The site on this CRAL-TRIO domain-containing protein from Emiliania huxleyi is largely greasy, with charged residues scattered around it. A binder has to cover the nonpolar surface while leaving polar groups either paired or in water. The designs here are 78-residue minibinders, and all structures and binding outcomes come from a prediction model, not from experiment.

Target sequence: MAWRTRPWAQAAAAAALVAASSYVSSWCTHDVSSGAAGGRPVLGPLNAGFATLSYERDADLPLPRLVVTAERSAATDDDVIGALAFVSKVLRRRRPFSVLYDMRAITLPTLSRKQLGLGVDWAREQAAPLDAQLQCIAYLIRSPLVRAAAQVVIRFLKPPQPTFIGGDADAALAFARDRCAVKHWGAESAARDRRYGQQRWTG

Starting binder: SPALERLLRKLESLLRRYAKLAKSNSSPPPDVRWMLQFFFFFFFAALASDDIDNDDVVDNATDSLDAARDYVDDAESR

Structure prediction before any mutation:
């Protein structure tokens, strides 16, 4: 009974919402610091209210990484439009990348029906470039229940990208280093660079 | 929770329909897969967060699953 998320979680969620502690914790624990190894922003960061998005280059990783950090804030329509536009900007670079969804914050906001429709329309339009460019996916999730549900979803959806689901940021970094396939990037990158009509050699 | 169990059964049913759709085509429908990946993950994370068992959350979760179902229905009809 105590592990059921609905009745007793209602009381806990109400207290957490009032305290607004996820705002401070998410900011302090997920902020990019000058002391952090790795990532240098190439695009962003963009604060879209319900999420912070950053497209980063890390010398220790084989691919640039889109980092999406969940924030505890209600999503406005403009926030959703801005976040989708940011990802579209990443896709217009036409380079392989990986994504990290950092969802260790307390909550994600519920999207309205209109906002869900914006996401569906965007995904319908961008699905092909997403499959071409996105090489691996990592989810950082605090709740074991949500992690179990995500594993079920991935088992049915069977995305072609290698997918990590876990609660440990160091494990997600190791996944990005070891499983974001450099071999896929090498062959396709060389062909793609020739199609641009420029000799760009990234060794 | 009976409401949570109903939502989970709806989710599983929808995922099974997607799996049949993906098998019946020569390639998976990537727009449907991406939409369901993004949609269910955020939906389920929001539902399992400390955002609690109130009727508005359950209704919103149900509406979100119904929207996802309508998208799968549309994909099946093509």
């Amino acid at each position: 009974m105590a592990w059921r998320t609905r009745p007793w979680a209602q009381a806990a969620a109400a207290a957490a919402l009032v305290a607004a502690s996820s705002y401070v914790s998410s900011w302090c624990t997920h902020d990019v610091s000058s002391g952090a190894a790795g990532g240098r922003p190439v695009l962003g960061p963009l604060n879209a209210g319900f999420a912070t998005l950053s497209y980063e280059r890390d010398a220790d990783l084989p691919l640039p990484r889109l980092v999406v950090t969940a924030e505890r804030s209600a999503a406005t329509d403009d926030d959703v439009i801005g976040a989708l536009a940011f990802v579209s900007k990443v896709l217009r670079r036409r380079r392989p990348f990986s994504v990290l969804y950092d969802m260790r914050a307390i909550t994600l906001p519920t999207l309205s029906r209109k906002q869900l429709g914006l996401g569906v329309d965007w995904a319908r339009e961008q699905a092909a470039p997403l499959d071409a460019q996105l090489q691996c996916i990592a989810y950082l999730i605090r709740s074991p229940l949500v992690r179990a549900a995500a594993q079920v979803v991935i088992r049915f959806l069977k995305p072609p990208q290698p997918t990590f689901i876990g609660g440990d940021a160091d494990a997600a970094l190791a996944f990005a280093r070891d499983r974001c396939a450099v071999k896929h990037w090498g062959a396709e990158s060389a062909a793609r660079d020739r199609r641009y009509g420029q000799q760009r050699w990234t060794g | 929770s009976p409401a949570l169990e109903r939502l989970l059964r709806k989710l599983e049913s929808l995922l099974r329909r997607y799996a049949k759709l993906a098998k019946s085509n020569s390639s998976p429908p990537p727009d449907v897969r991406w939409m369901l990946q993004f949609f269910f993950f955020f939906f389920f994370a929001a539902l399992a967060s400390d955002d609690i068992d109130n009727d508005d959350v359950v209704d919103n979760a149900t509406d979100s699953l119904d929207a996802a179902r309508d998208y799968v229905d549309d994909a099946e009809s093509r």

Each mutant is compared with its parent, the best design so far. Substitutions are always in the binder. Residues numbered above 100 are the target's, and lower numbers are the binder's unless stated otherwise.

## Mutant 1

With F44L, predicted binding is stronger. Phe44, on the binder's second helix, touches Ala149, while leucine reaches Ala150 too. A branched side chain may fit this alanine-lined surface better than a flat ring. This becomes the parent.

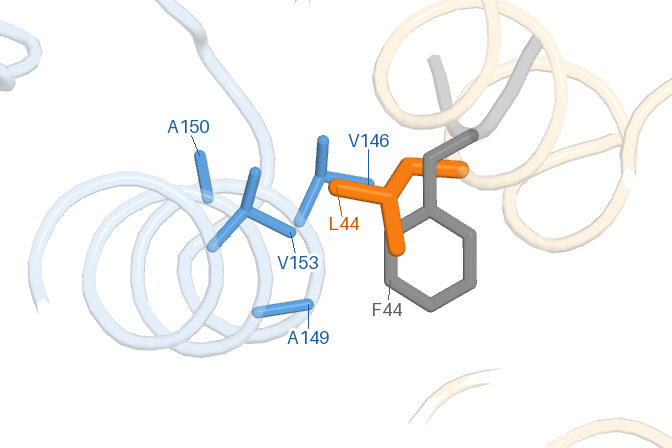
F44L near Ala149 and Ala150, with the old side chain gray, the new one orange and target residues blue. In every panel, a dashed line is a polar contact in that particular model; the description keeps to bonds found in a majority of the models.

## Mutant 2

Q37Y, F41H and F42Q together are expected to hurt. Tyr37 loses glutamine's hydrogen bond to Tyr139. His41 makes one instead, but gives up Ala150 and Ile154, and Gln42 bonds to the Leu111 backbone. The new bonds probably do not repay the loss of two hydrophobic rings. The parent stays.

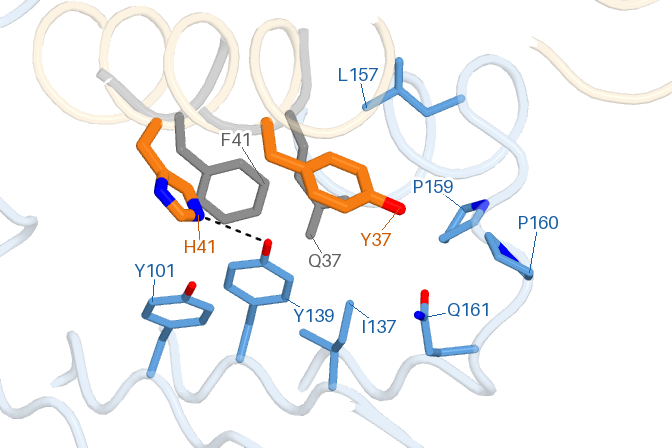
Q37Y and F41H among Tyr101, Tyr139, Leu157 and Pro159.

## Mutant 3

A19Q, M35A and N60Y strengthen predicted binding and are carried forward. On the first helix, Gln19 rests against Phe156, which alanine only grazes. On the third, Tyr60 trades a hydrogen bond to Thr110 for contact with Pro109 and Leu111. Ala35 largely withdraws from Val120, and Phe38 now meets it, so the smaller residue may let the helix reseat.

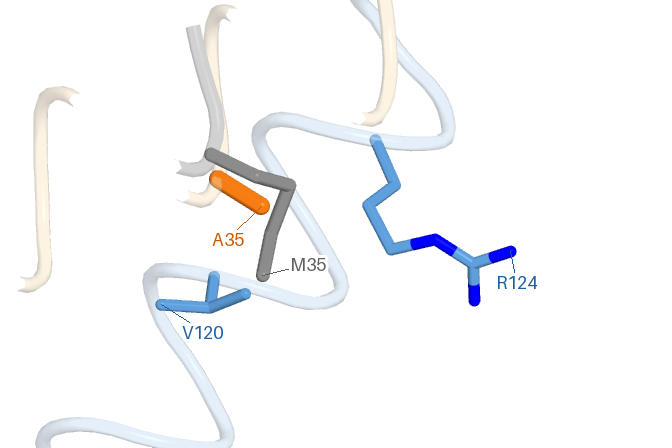
M35A beside Val120 and Arg124.

## Mutant 4

Predicted binding is far weaker with Q19F, F40N and L47V, which are dropped. The model cannot place this binder reliably, so its contacts are unknown. F40N is a plausible cause, putting a small polar amide where a ring covers Val153 and Leu157.

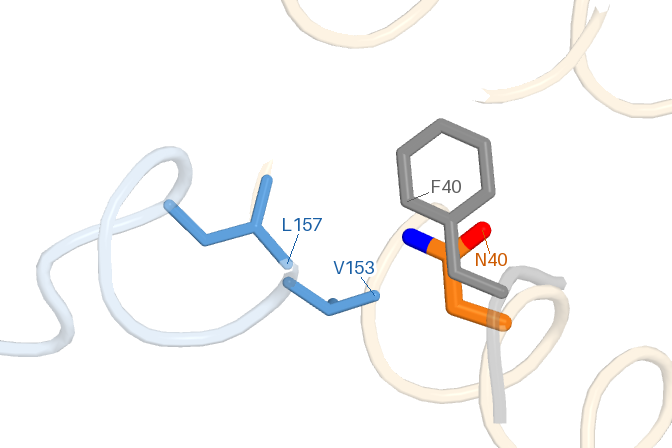
F40N with Val153 and Leu157.

## Mutant 5

Q37H with F39Y is expected to help, and both are kept. His37 stays against Leu157 and adds a hydrogen bond to Tyr139, so its polar ring seems suited to this mixed surface. Tyr39 touches Leu116 and Val120 just as phenylalanine does.

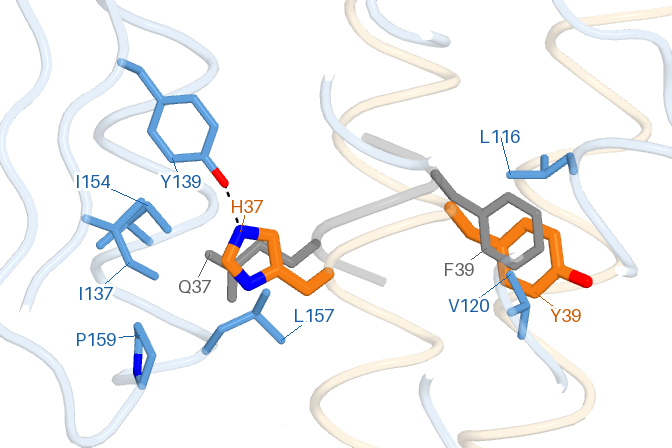
Q37H and F39Y with Leu116, Val120, Tyr139 and Leu157.

## Mutant 6

R16Y, L44I and S49N leave predicted binding much weaker, and none is retained. Tyr16 moves from Phe156 to the target's Arg6, Ile44 adds Val153, and Asn49 bonds to the backbone of Thr107 and Leu108. These apparent gains do not explain the result, though the binder shifts and Leu15 and Leu36 lose hold of Val153 and Leu157, respectively.

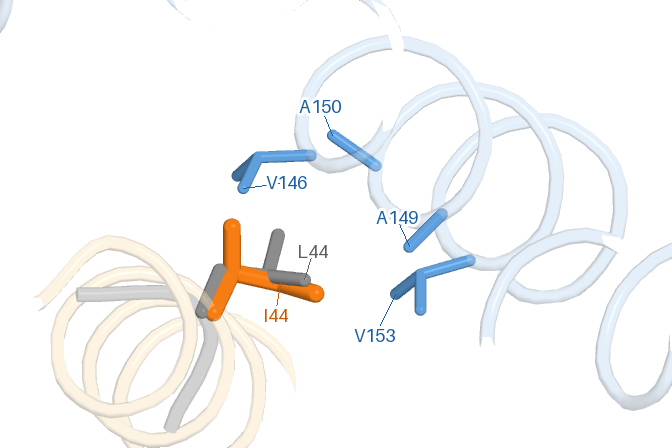
L44I against Ala149, Ala150 and Val153.

## Mutant 7

Combining D31A, F41E and A48S is expected to hurt, so the parent stands. Ala31 cannot form aspartate's salt bridge with Arg124, and Ser48 only skims the target. Glu41 hydrogen-bonds to Tyr101 and Tyr139 but abandons Ala150, Val153 and Ile154. Burying a charge in this pocket is probably costly.

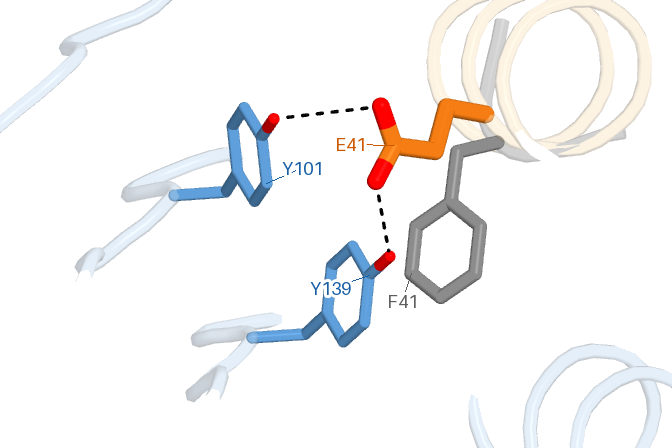
F41E beside Tyr101 and Tyr139.

## Mutant 8

With P30S, A48S and V72L, predicted binding is stronger, giving a new parent. Ser30 hydrogen-bonds to Asp131, which proline's side chain cannot do. Residue 48 leaves the target's Trp8 and makes a backbone hydrogen bond with Arg142, while residue 72 stays off the interface. A48S has now appeared with both outcomes, a reminder that grouped substitutions cannot be judged singly.

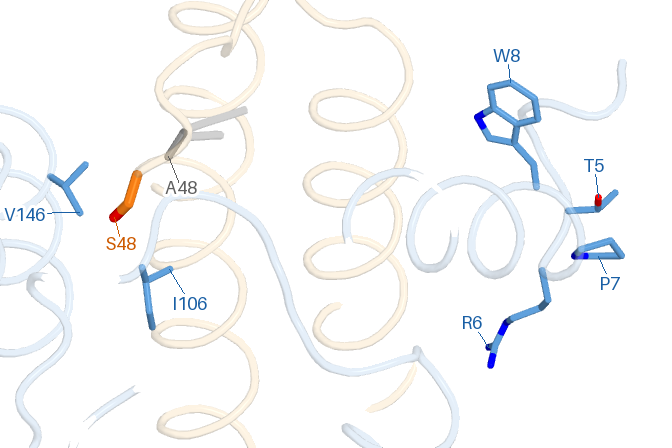
A48S with the target's Trp8, Ile106 and Val146.

## Mutant 9

A35E, F42I and D50K are expected to hurt badly. Glu35 gains a salt bridge with Arg124, but Ile42 loses Leu111 and scarcely reaches Leu116. In the loop after the second helix, Lys50 gives up Thr107 and the salt bridge with Arg142, a residue it would tend to repel. These losses seem to outweigh the gain, and the mutant is discarded.

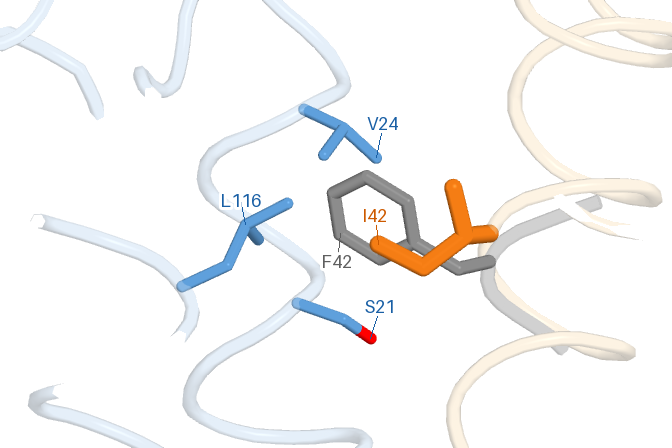
F42I near Leu116.

## Mutant 10

Predicted binding weakens with D50N, D59N and D70E, leaving the parent in place. Asn59 remains out of contact, and Glu70 gains a salt bridge with Arg113. Neutral Asn50, however, loses both Thr107 and Arg142. As in the previous mutant, the loop appears to need its negative charge.

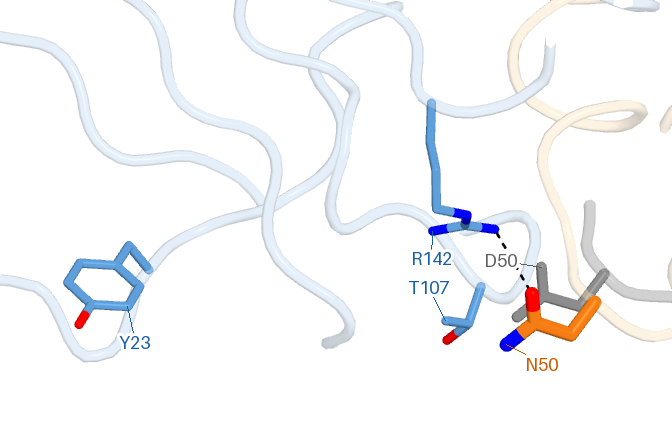
D50N with Thr107 and Arg142.

## Mutant 11

D31S leaves predicted binding about the same and is not adopted. Both side chains lie against Arg124. Asp31 has no salt bridge in this parent, which may be why its charge is dispensable here.

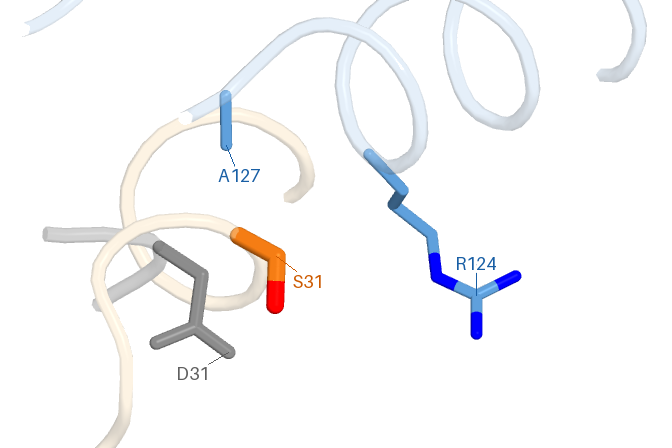
D31S beside Arg124 and Ala127.

## Mutant 12

L36V, Y39E and S49A are expected to help, and this mutant takes over as parent. Glu39 gives up Leu116 but keeps Val120 and pairs with Arg113, so an acid seems to suit this edge of the hydrophobic patch. Val36, like leucine, only brushes Leu157, and Ala49 loses a hydrogen bond to the Thr107 backbone. Asp31 also regains its salt bridge with Arg124.

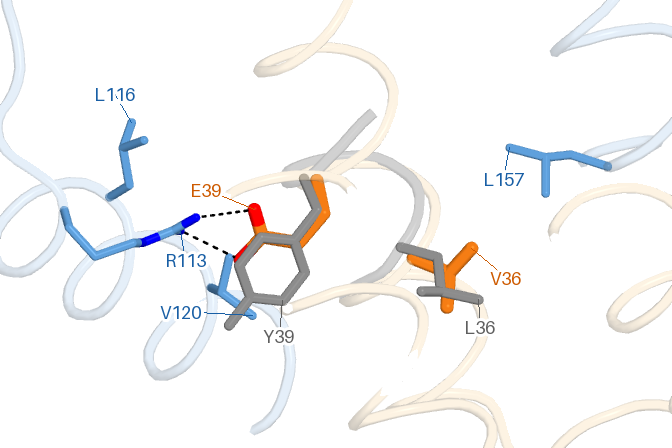
Y39E and L36V with Arg113, Leu116, Val120 and Leu157.

## Mutant 13

For F40L with A45L, predicted binding is weaker, and neither is kept. Leu40 retains Val153 and Leu157, and Leu45 presses against Met103, which alanine hardly reaches. The binder shifts, and Phe41 loses Ala150 and Ile154. Extra bulk at 45 may be levering it away.

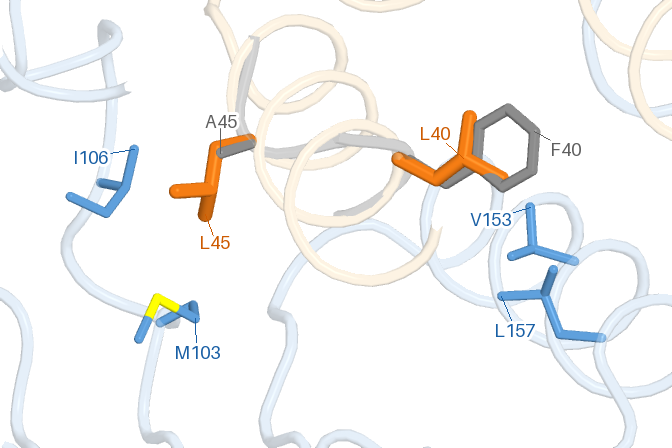
A45L and F40L with Met103, Ile106, Val153 and Leu157.

## Mutant 14

K23E, A45L and T62N make predicted binding far weaker and are set aside. Positions 23 and 62 have no lasting target contact before or after, whereas Leu45 meets Met103, Ile106 and the target's Val18. Crowding is a reasonable guess, although the other substitutions could affect the binder's own fold.

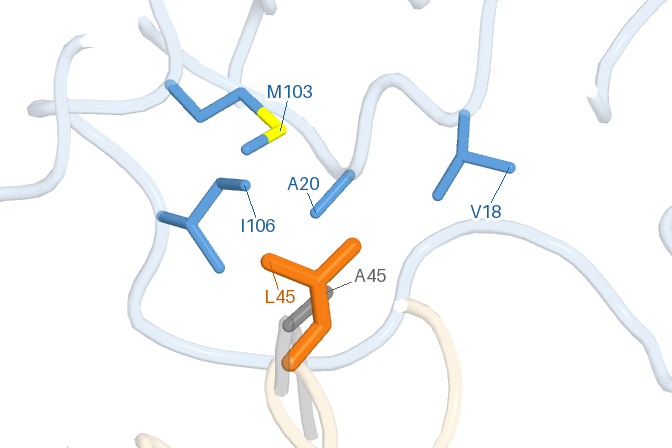
A45L among the target's Val18, Met103 and Ile106.

## Mutant 15

D31S, E39Y and A45L are expected to hurt considerably, so the parent is unchanged. Ser31 and Tyr39 forfeit the salt bridges with Arg124 and Arg113, respectively, and Leu45 again meets Met103 and Ile106. Every mutant with Leu45 fares worse, though it is never tested alone.

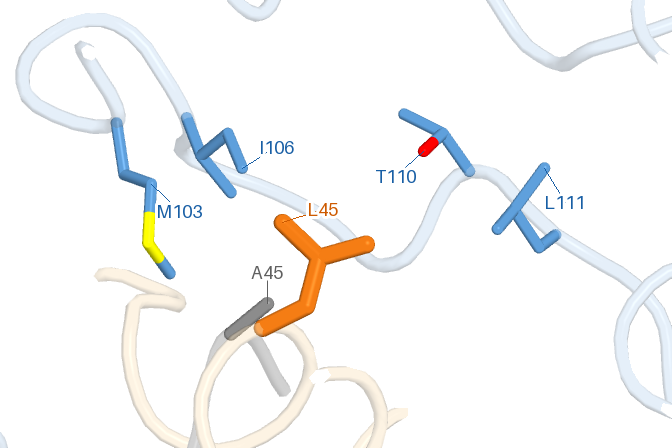
A45L against Met103 and Ile106.

## Mutant 16

With L15Q, R16A and A35G, predicted binding drops sharply, and the mutant is rejected. No dependable arrangement of the complex emerges. In the parent, Leu15 covers Val153 and Phe156, Arg16 leans on Phe156, and Ala35 touches Arg124. The substitutions probably strip nonpolar contact, and glycine may also loosen the second helix.

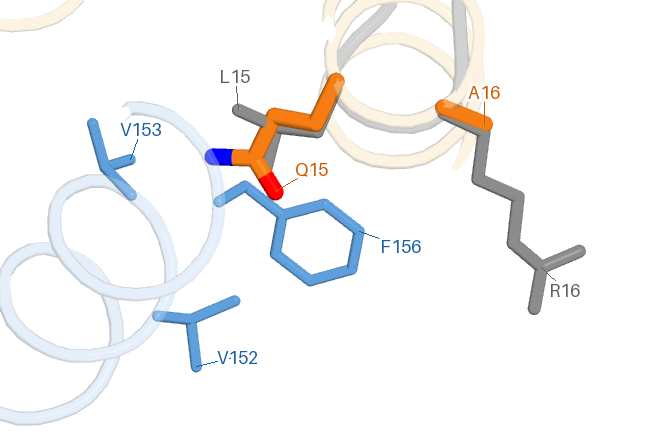
L15Q and R16A near Val153 and Phe156, laid onto the parent's pose.

## Mutant 17

R33M, F38L and Y71F give much weaker predicted binding and are not kept. Met33 loses the salt bridge with Asp131, and the hydrogen bonds from Ser30 and Trp34 to that residue disappear too. Leu38 keeps Val120 but loses Gly119 and Ala123, while Phe71 leaves Val120 and Arg124. The collapse of the network around Asp131 probably contributes.

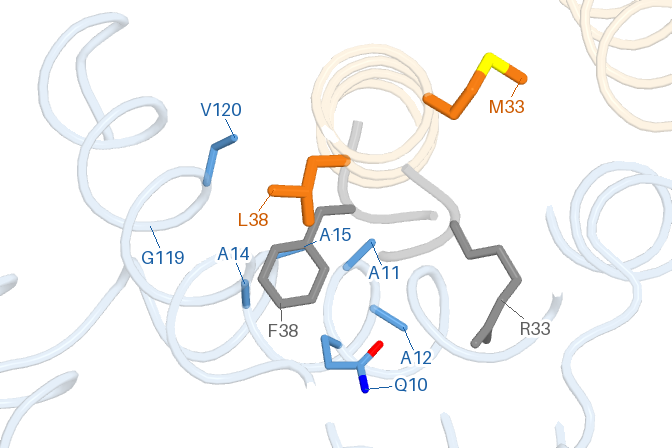
F38L and R33M, with Gly119 and Val120 among the target residues drawn.

## What the predictions favor

The best design is mutant 12, with far stronger predicted binding than the start. It carries A19Q, P30S, M35A, L36V, Q37H, F39E, F44L, A48S, S49A, N60Y and V72L.

Final binder: SPALERLLRKLESLLRRYQKLAKSNSSPPSDVRWAVHFEFFFFLAALSADDIDNDDVVDYATDSLDAARDYLDDAESR

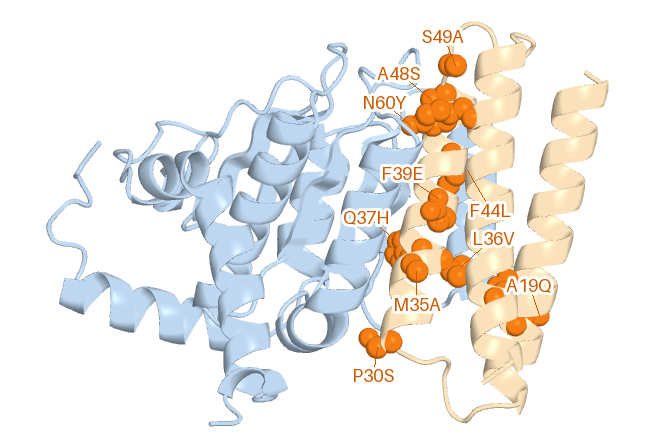
The final complex, with the target pale blue, the binder pale orange and side chains that differ from the start as orange spheres.

The predictions favor a hydrophobic second helix at the center of the interface. Phe40 and Phe41 cover Val153, Leu157, Tyr139 and Ile154, Phe38 and Phe42 lie around Val120, and Trp34 reaches Leu130 and Leu134. Leucine beats phenylalanine at 44, the only gain traced to a single substitution. Leu15 against Phe156 and Tyr60 against Leu111 extend the covered surface from the flanking helices.

Polar residues are favored where they have partners: Ser30 and Arg33 with Asp131, His37 with Tyr139, Glu39 with Arg113, and Asp50 with Arg142. Positions 35 and 45 seem best served by alanine.

With the caution that these changes were made in groups, the predictions argue against polar replacements at 15 and 40 to 42, added bulk at 45, and losing the charge at 33 or 50. They do not favor buying a new hydrogen bond or salt bridge at the cost of the hydrophobic core.